The binder covers a mostly β-stranded surface of AIG2-like protein D from Arabidopsis thaliana, formed by the N-terminal strand, nearby strands and adjoining loops. It is a nanobody (VHH) of 124 residues.

Target sequence: MSGTVTMHSVFVYGSLMADDVVRLLLNRIPQTASATLPDFHRFSIKGRVYPAIIPAKSDKVSGKVLFGITDDELNVLDEFEDVEYERENVQVLLTDSSDEKLQTKTYVWAKKDDPDLYGTWDFEEWKQLHMEGFLKMTKEFAEELNLPKSEI

Starting design: EVQVVESGGGLVQPGGSLRLSCAASGFSLSSTLSIIAWYRQAPGNQHERVAIIMGDGSTDYRDSVKGRFTISRDNAKNTGYLQMNSLKSEDTAVYYCATVDLSLSTDGDEEWYWGQGTQVTVSS

Structure prediction before any mutation:
Amino acid sequence: MSGTVTMHSVFVYGSLMADDVVRLLLNRIPQTASATLPDFHRFSIKGRVYPAIIPAKSDKVSGKVLFGITDDELNVLDEFEDVEYERENVQVLLTDSSDEKLQTKTYVWAKKDDPDLYGTWDFEEWKQLHMEGFLKMTKEFAEELNLPKSEI
Amino acid sequence: EVQVVESGGGLVQPGGSLRLSCAASGFSLSSTLSIIAWYRQAPGNQHERVAIIMGDGSTDYRDSVKGRFTISRDNAKNTGYLQMNSLKSEDTAVYYCATVDLSLSTDGDEEWYWGQGTQVTVSS
């Protein structure tokens, strides 16, 4: 019997661009494509190692789209992003496909006028300086999601 | 109405070959943003992705089938294929074809179409 299943496209622009982070959260690496999100800026956040995006005319954010995300996996990502981000619908340009347009979900910083947002967040710098520590935190988070046990 | 129909399964001995077909109707596979994927499910297990081919021809394979399985597509026939060589007993499963055209997505919702599956049994 044939049928349909809805899955999700998710544009990511921060720590989720790292395959090791995604593998810890989802226990797999989804199919991806490189993309840019126009009219947004990727900020650093005071006191955090991960970024936020907010609308910003004439700017753009480089990232990638994760395809075939299930409802359960989207719930994991929602919990990972927590209340600091809101999931929103956006249109990106697929940079490997002659800038073809794609409708996708993404995580936008919830507090639009947050004074803690500053500068421009850099993925290569994050990989060099923060990725190891971030993977440790992500592993602990993932272990708590999978608890049938009383362990932390 | 969109339909996806798998065919080509059967009983083969270890080391044998099968070619699975995935025929789509009511839905075009000609878009560069179309995807054809093969999944399989053995009794008591979850579905696992075996192979995927994008509209641009790029592919990815599960490690356990690399070098033995080849995914391909013929957009003129609206059909995908999975050539399965050097089959092993652990390849025994129901094989499902799943397709999507991401250019038709709204709000980041991907509508994947699945067939009913075709049984592959590798047994001596």

All structures and outcomes described here are computed, and none is measured experimentally. Residues are numbered sequentially along each chain, without an antibody numbering scheme. In the starting model, CDR3 and the framework after it run alongside the target's N-terminal strand, with the backbones of binder Gly108, Glu110, Trp112 and Trp114 hydrogen-bonded to those of target Ser9, Met7, Val5 and Gly3, respectively. Each round edits the current lead, which is initially the starting design, and is compared with it.

In round 1, D56N+E111V is predicted to be neutral, and the starting design is kept. Valine at binder position 111 cannot make the glutamate's hydrogen bond to target Thr6 and rests against Thr4 instead. In CDR2, Asn56 bonds to the backbone of target Asp96, where the aspartate had no stable contact. The gains and the loss may offset each other.

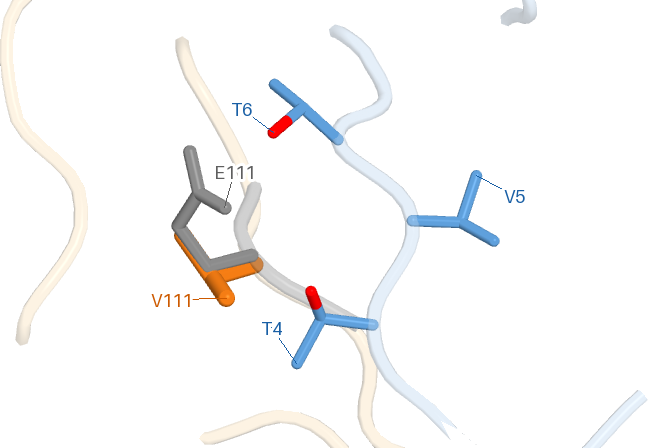
E111V is shown near target Thr4, Val5 and Thr6, with the old side chain in gray, the new one in orange and target residues in blue. Each close-up shows one of several predicted models, with close polar atoms joined by dashes; the discussion ignores those that don't recur across predictions.

Round 2 tests I35A+W112Y, which gives a poorer predicted binder and is dropped. Neither residue at CDR1 position 35 makes steady contact, and binder Tyr112 retains the tryptophan's backbone bond to target Val5 and its packing on Met7. Contacts at the edited sites therefore do not explain the result, although elsewhere CDR1 loses its hold on target Glu100.

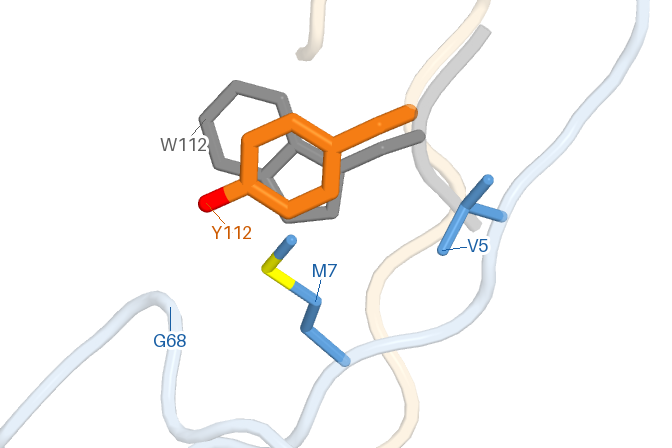
W112Y is shown with target Val5, Met7 and Gly68.

I35W+D60N, in round 3, comes out slightly ahead in the prediction and becomes the current lead. The large indole of binder Trp35 reaches target Gln31 and Phe67, which the isoleucine did not steadily touch. In CDR2, Asn60 turns a marginal contact with Gln31 into a hydrogen bond. Either the added packing or the new bond could account for the small gain.

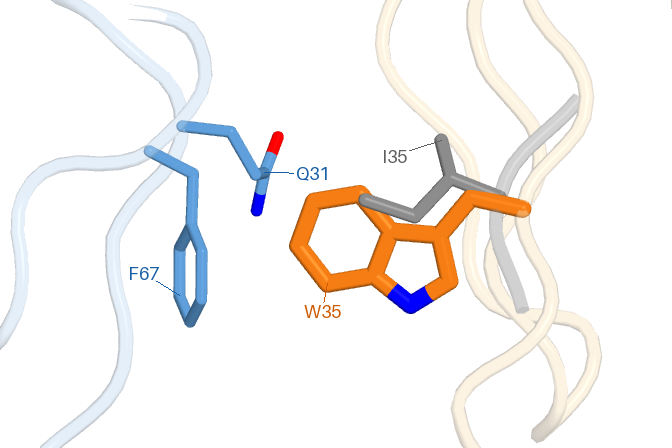
I35W is shown with target Gln31 and Phe67.

In round 4, D107Y+E110R is predicted to be strongly deleterious and is discarded. The variant cannot be placed reliably on the target, so only the old contacts offer clues. In the lead, binder Asp107 bonds to target Asn89, while Glu110 bonds to the Ser9 side chain and the backbones of Ser9 and Gly68. A long, positive arginine probably suits this carboxylate site poorly, though the bulky tyrosine may also contribute.

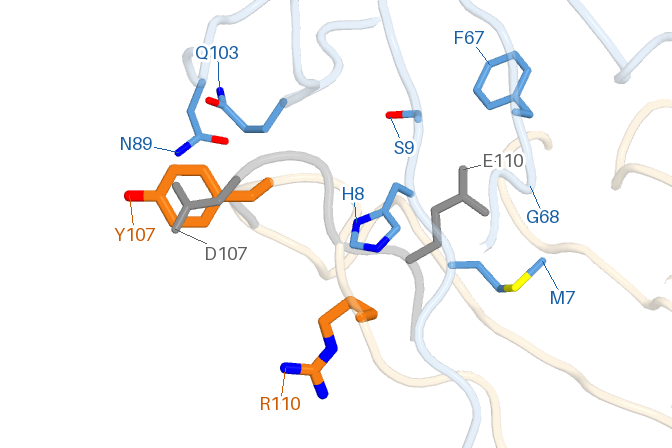
D107Y+E110R is shown with target Met7, His8, Ser9, Phe67, Gly68 and Asn89.

Round 5 introduces E110L+Y113S, which scores below the current lead and is not kept. Binder Leu110 preserves the backbone pairing with target Met7 and still touches Phe67, but its hydrocarbon side chain cannot replace the bonds to Ser9 and Gly68. Binder Ser113 only grazes target Thr4, against which the tyrosine ring lay. Both losses plausibly matter.

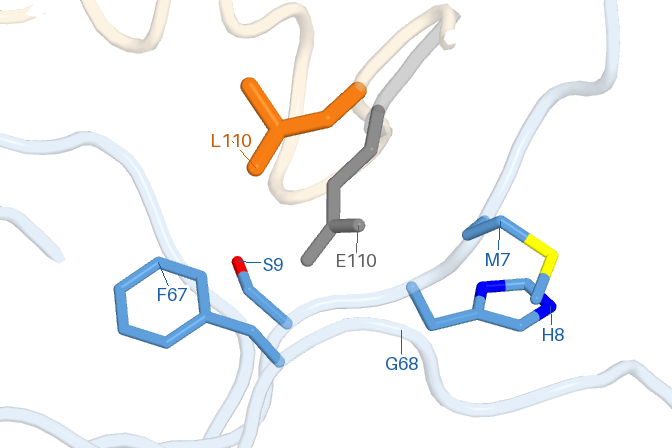
E110L is shown with target Met7, His8, Ser9, Phe67 and Gly68.

With L33Y+E110M, round 6 yields a far poorer predicted binder, and the lead stands. Binder Met110 lies against target Phe67 and Leu102 but, like leucine, lacks the bonds to Ser9 and Gly68, suggesting that nonpolar packing is no substitute for them. In CDR1, Tyr33 gains a hydrogen bond to target Glu100 while giving up the leucine's contact with Leu94, which may add to the cost.

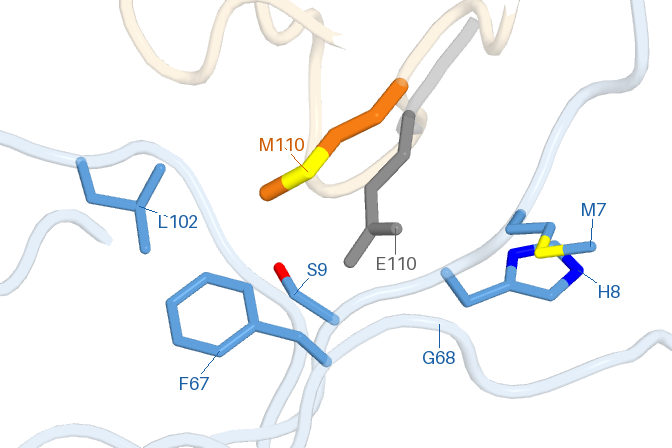
E110M is shown with target Met7, Ser9, Phe67, Gly68 and Leu102.

In round 7, N60T+G108L falls far behind in the prediction and is set aside. Binder Leu108 adds packing against target Asn89 and Lys105, but the glycine's backbone bond to Ser9 disappears. A side chain here may push CDR3 out of its close fit with the strand. Binder Thr60 also loses the asparagine's bond to target Gln31.

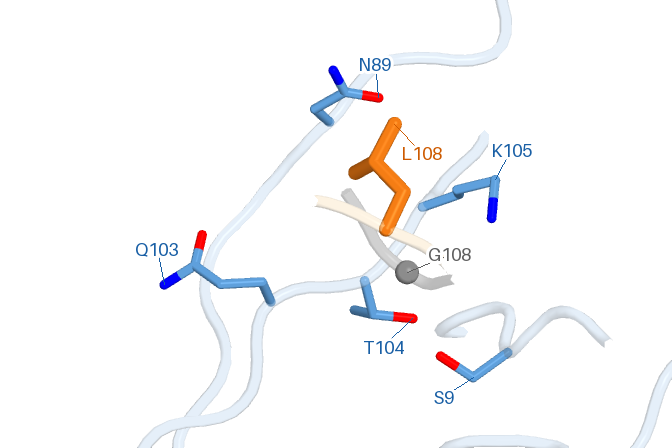
G108L is shown with target Ser9, Asn89, Gln103, Thr104 and Lys105.

Round 8 applies W35I+W112Y, which is expected to hurt binding and is not adopted. Restoring isoleucine at binder position 35 leaves a contact with target Phe67 but removes the one with Gln31, and binder Asn60 lets go of Gln31 too. Tyr112 again makes the same contacts as tryptophan. Its smaller ring may cover target Met7 less fully, but that effect cannot be separated from the reversion.

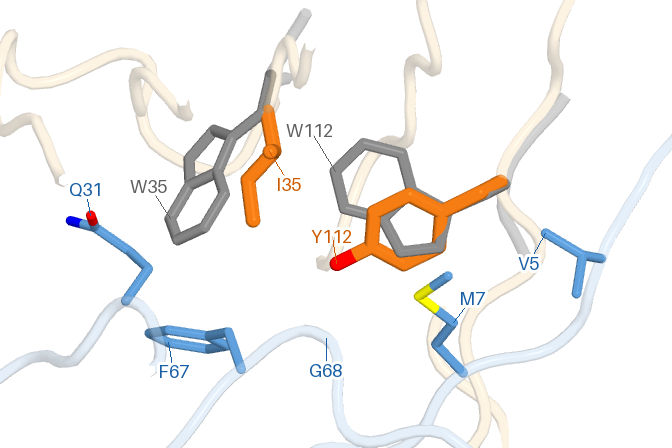
W35I+W112Y is shown with target Val5, Met7, Gln31, Phe67 and Gly68.

S105T+G108T, in round 9, scores far below the current lead and is dropped. Binder Thr108 touches target Asn89, Gln103, Thr104 and Lys105 and adds a hydrogen bond to the lysine, yet it loses the backbone pairing with Ser9. Binder Thr105 lacks even the serine's faint contact with Gln103. Extra contacts at position 108 apparently do not make up for a disturbed loop.

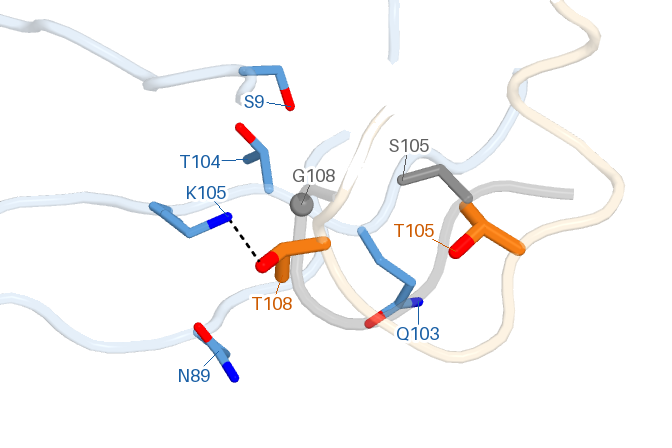
S105T+G108T is shown with target Ser9, Asn89, Gln103, Thor104 and Lys105.

In round 10, W112M+Y113Q is predicted to be highly deleterious, leaving the lead unchanged. Binder Met112 keeps the backbone bond to target Val5 and still meets Met7, whereas Gln113 loses the tyrosine's contact with Thr4. Binder Trp35 also shifts from target Gln31 toward Met7 and Gly68. Replacing neighboring aromatic rings with flexible chains probably removes broad packing surfaces along the paired strands.

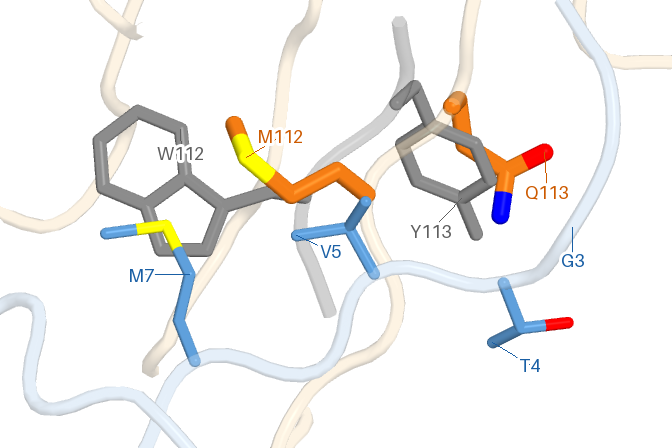
W112M+Y113Q is shown with target Gly3, Thr4, Val5 and Met7.

Round 11 examines S105L+G108Q, which comes out far behind in the prediction and is discarded. No dependable model of the complex emerges, so the new contacts are unknown. Glutamine may crowd the spot where binder Gly108 approaches target Ser9 and Lys105, and leucine at binder position 105 would bring a nonpolar group near target Gln103.

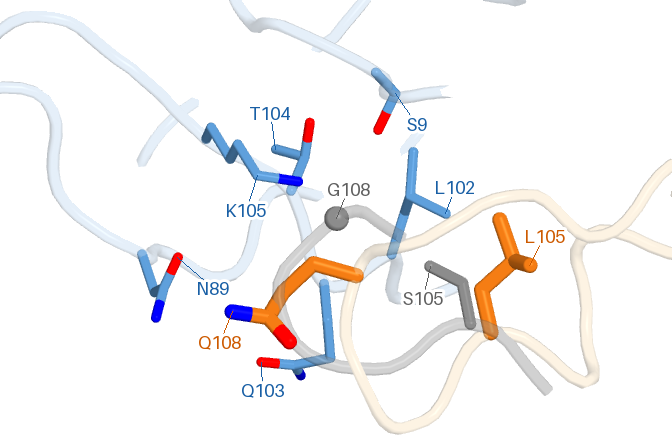
S105L+G108Q is shown with target Ser9, Asn89, Leu102, Gln103 and Lys105.

M54Q+G108R, in round 12, is expected to hurt binding severely and is not kept. The binder's position on the target is uncertain. In the lead, CDR2 Met54 leans on target Gln31, and the Gly108 backbone bonds to target Lys105. Arginine would put both bulk and positive charge beside that lysine, a plausible but unisolated cause.

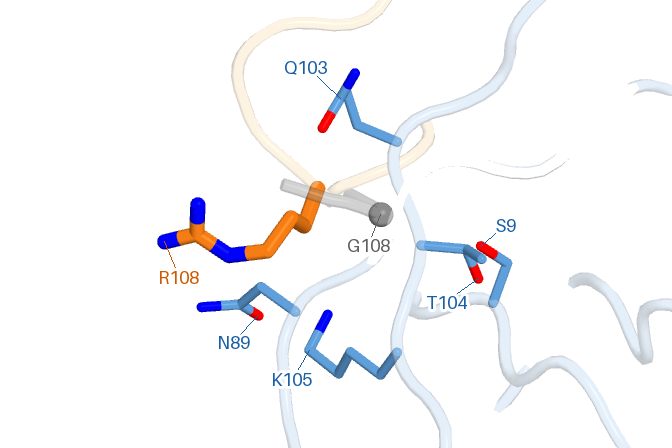
G108R is shown with target Ser9, Asn89, Gln103, Thor104 and Lys105.

In round 13, S105N+D107N gives a better predicted binder, which becomes the current lead. Where serine only brushed target Gln103, binder Asn105 hydrogen-bonds to that residue's backbone and to Ser9. Its longer amide side chain, both a donor and an acceptor, seems well suited to bridging these strands. Binder Asn107 loses the aspartate's bond to target Asn89 but still packs there and keeps its backbone bond to Lys105. The bridge is the more visible gain, though removing a charge may also help.

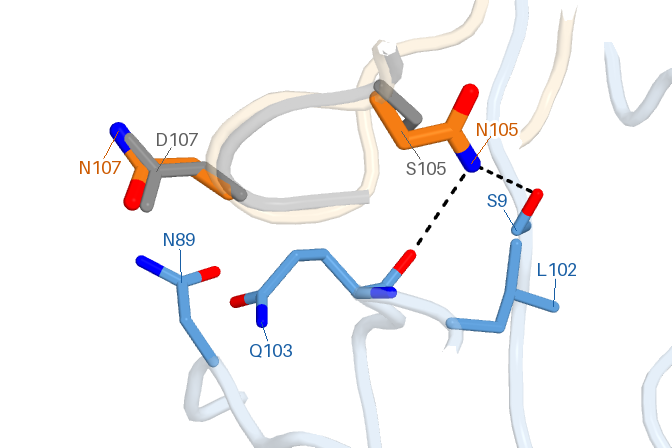
S105N+D107N is shown with target Ser9, Asn89, Leu102 and Gln103.

Round 14 tries I52T+G108S, which scores far below the current lead and is dropped. CDR2 position 52 is only marginally in touch with target Gln31 before and after. Binder Ser108 keeps the backbone pairing with target Ser9 and adds bonds to Asn89 and the Thr104 backbone, but binder Asn105 loses its bond to Gln103 and Asn107 its packing on Asn89. Loss of the Ser9 pairing thus cannot explain every result at position 108; more likely, even a small side chain unsettles the surrounding loop.

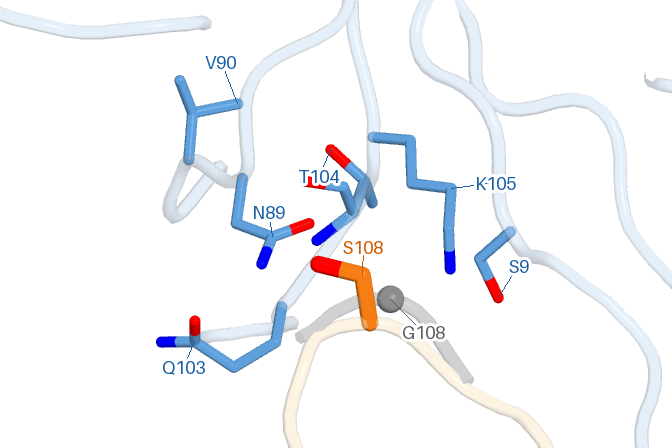
G108S is shown with target Ser9, Asn89, Gln103, Thr104 and Lys105.

In round 15, L33Y+W112F is a much poorer predicted binder and is set aside. The prediction settles on no trustworthy binding arrangement. In the lead, binder Leu33 sits against target Leu94 and Glu100, and Trp112 against Met7. Tyrosine may be too bulky for the first site and phenylalanine too small for the second.

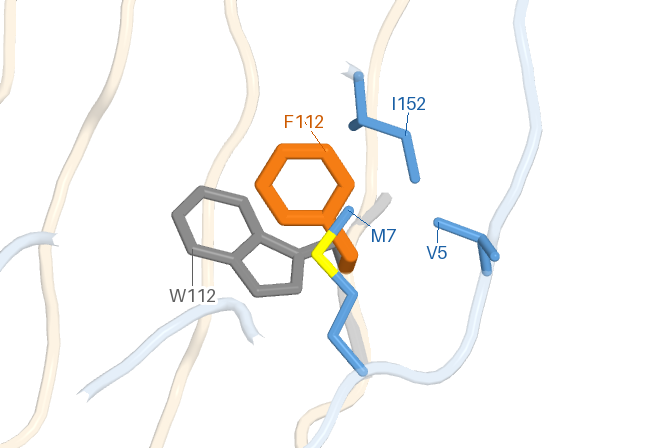
W112F is shown with target Val5, Met7 and Ile152.

E110H+W112V, in round 16, is predicted to be strongly deleterious, and the lead is retained. The modelled complex is too uncertain for its contacts to be read. Histidine is unlikely to reproduce the glutamate's bonds to target Ser9 and Gly68, and valine offers target Met7 much less surface than an indole does.

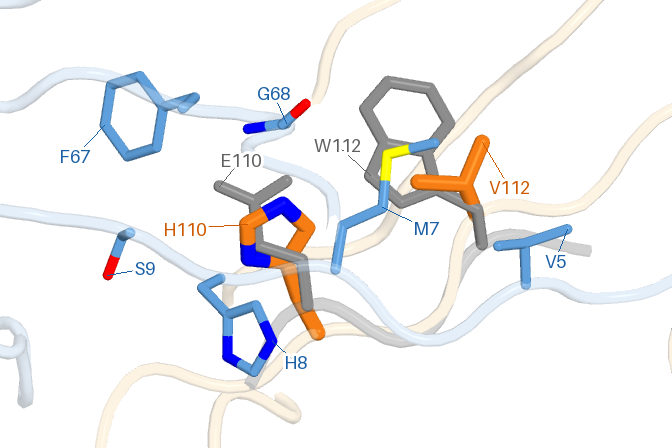
E110H+W112V is shown with target Val5, Met7, His8, Ser9, Phe67 and Gly68.

Round 17 brings M54R+T106V, which scores slightly above the current lead and replaces it. Methionine at binder position 54 simply rested on target Gln31, whereas arginine hydrogen-bonds to it and to the backbone of target Thr32. A long side chain tipped with donors appears to suit this polar patch. Binder position 106 makes no lasting contact as either residue, though an indirect effect on CDR3 remains possible.

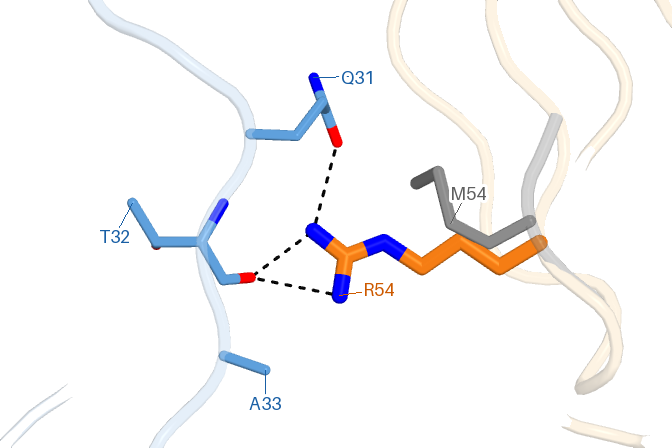
M54R is shown with target Gln31, Thr32 and Ala33.

In round 18, N105Q+E111V comes out behind in the prediction and is not adopted. Binder Gln105 still bridges target Ser9 and Gln103, but binder Glu110 loses its packing on Ser9 and its bond to that residue's backbone, perhaps displaced by the longer amide. Val111 again gives up the bond to target Thr6. Because E111V was part of a neutral pair in round 1, N105Q is the likelier cause, although the backgrounds differ.

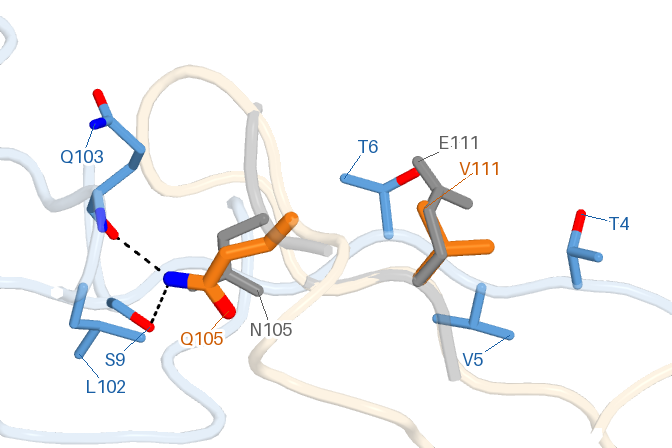
N105Q+E111V is shown with target Thr4, Thr6, Ser9, Leu102 and Gln103.

Round 19 tests W35M+N105T, which is expected to hurt binding greatly and is discarded. Binder Met35 still reaches target Gln31 and Phe67, but the short, branched Thr105 makes neither of the asparagine's bonds to Ser9 and Gln103. Losing that bridge is a likely contributor. Changes around position 35 may matter too, since binder Arg54 trades its bond to Gln31 for a salt bridge with target Asp96, which also lies near the like-charged binder Asp56.

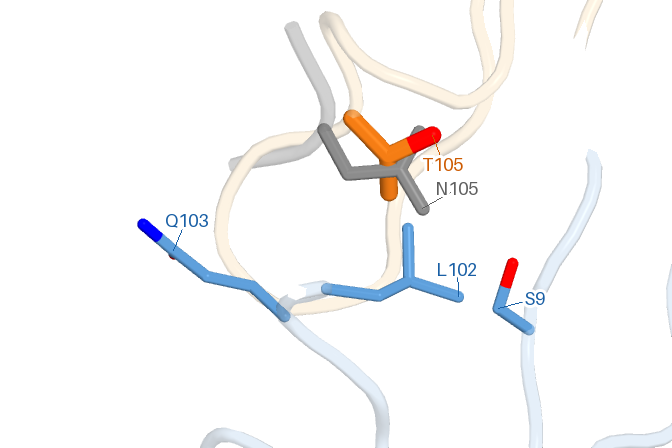
N105T is shown with target Ser9, Leu102 and Gln103.

The best design overall is the lead from round 17, carrying I35W+M54R+D60N+S105N+T106V+D107N. It is a far better predicted binder than the starting design, and its interface is modelled with confidence.

Final design: EVQVVESGGGLVQPGGSLRLSCAASGFSLSSTLSWIAWYRQAPGNQHERVAIIRGDGSTNYRDSVKGRFTISRDNAKNTGYLQMNSLKSEDTAVYYCATVDLSLNVNGDEEWYWGQGTQVTVSS

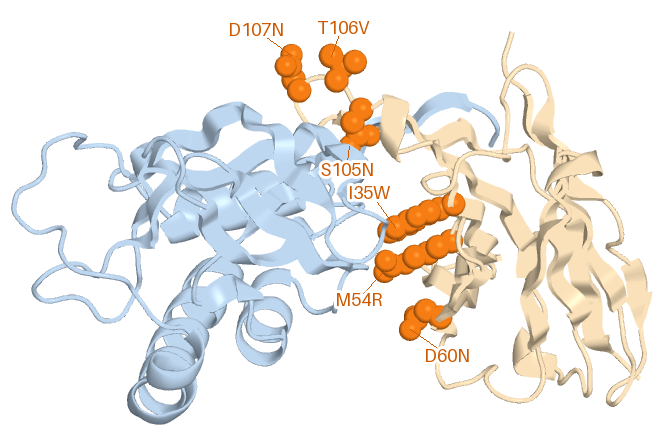
The whole final complex is shown with the target in pale blue, the binder in pale orange and the side chains that differ from the start as orange spheres.

Against this target, the predictions favor a binder that pairs its backbone with the N-terminal strand through positions 108, 110, 112 and 114. Along that stretch they favor glycine at 108 for a close fit, glutamate at 110 for hydrogen bonds to target Ser9 and Gly68, tryptophan at 112 over Met7, and probably tyrosine at 113 against Thr4. Binder Asp109, which forms a salt bridge with target Lys105, and Trp114, which lies on Val5, belong to the same interface but remain untested.

Around this core, the preferred binder has asparagine at 105 to bridge target Ser9 and Gln103, tryptophan at 35 across Gln31 and Phe67, and arginine at 54 to bond with Gln31 and the target's Thr32 backbone. It keeps leucine at 33 against target Leu94. Since the edits come in pairs, these individual preferences are inferences, and the value of binder Asn60, Val106 and Asn107 is less clear.

The predictions argue against adding a side chain at binder position 108, placing a nonpolar or basic residue at 110, shrinking the tryptophan at 112, or exchanging Asn105 for a longer or β-branched residue. They also disfavor gaining new contacts at the expense of the existing hydrogen bonds around target Ser9.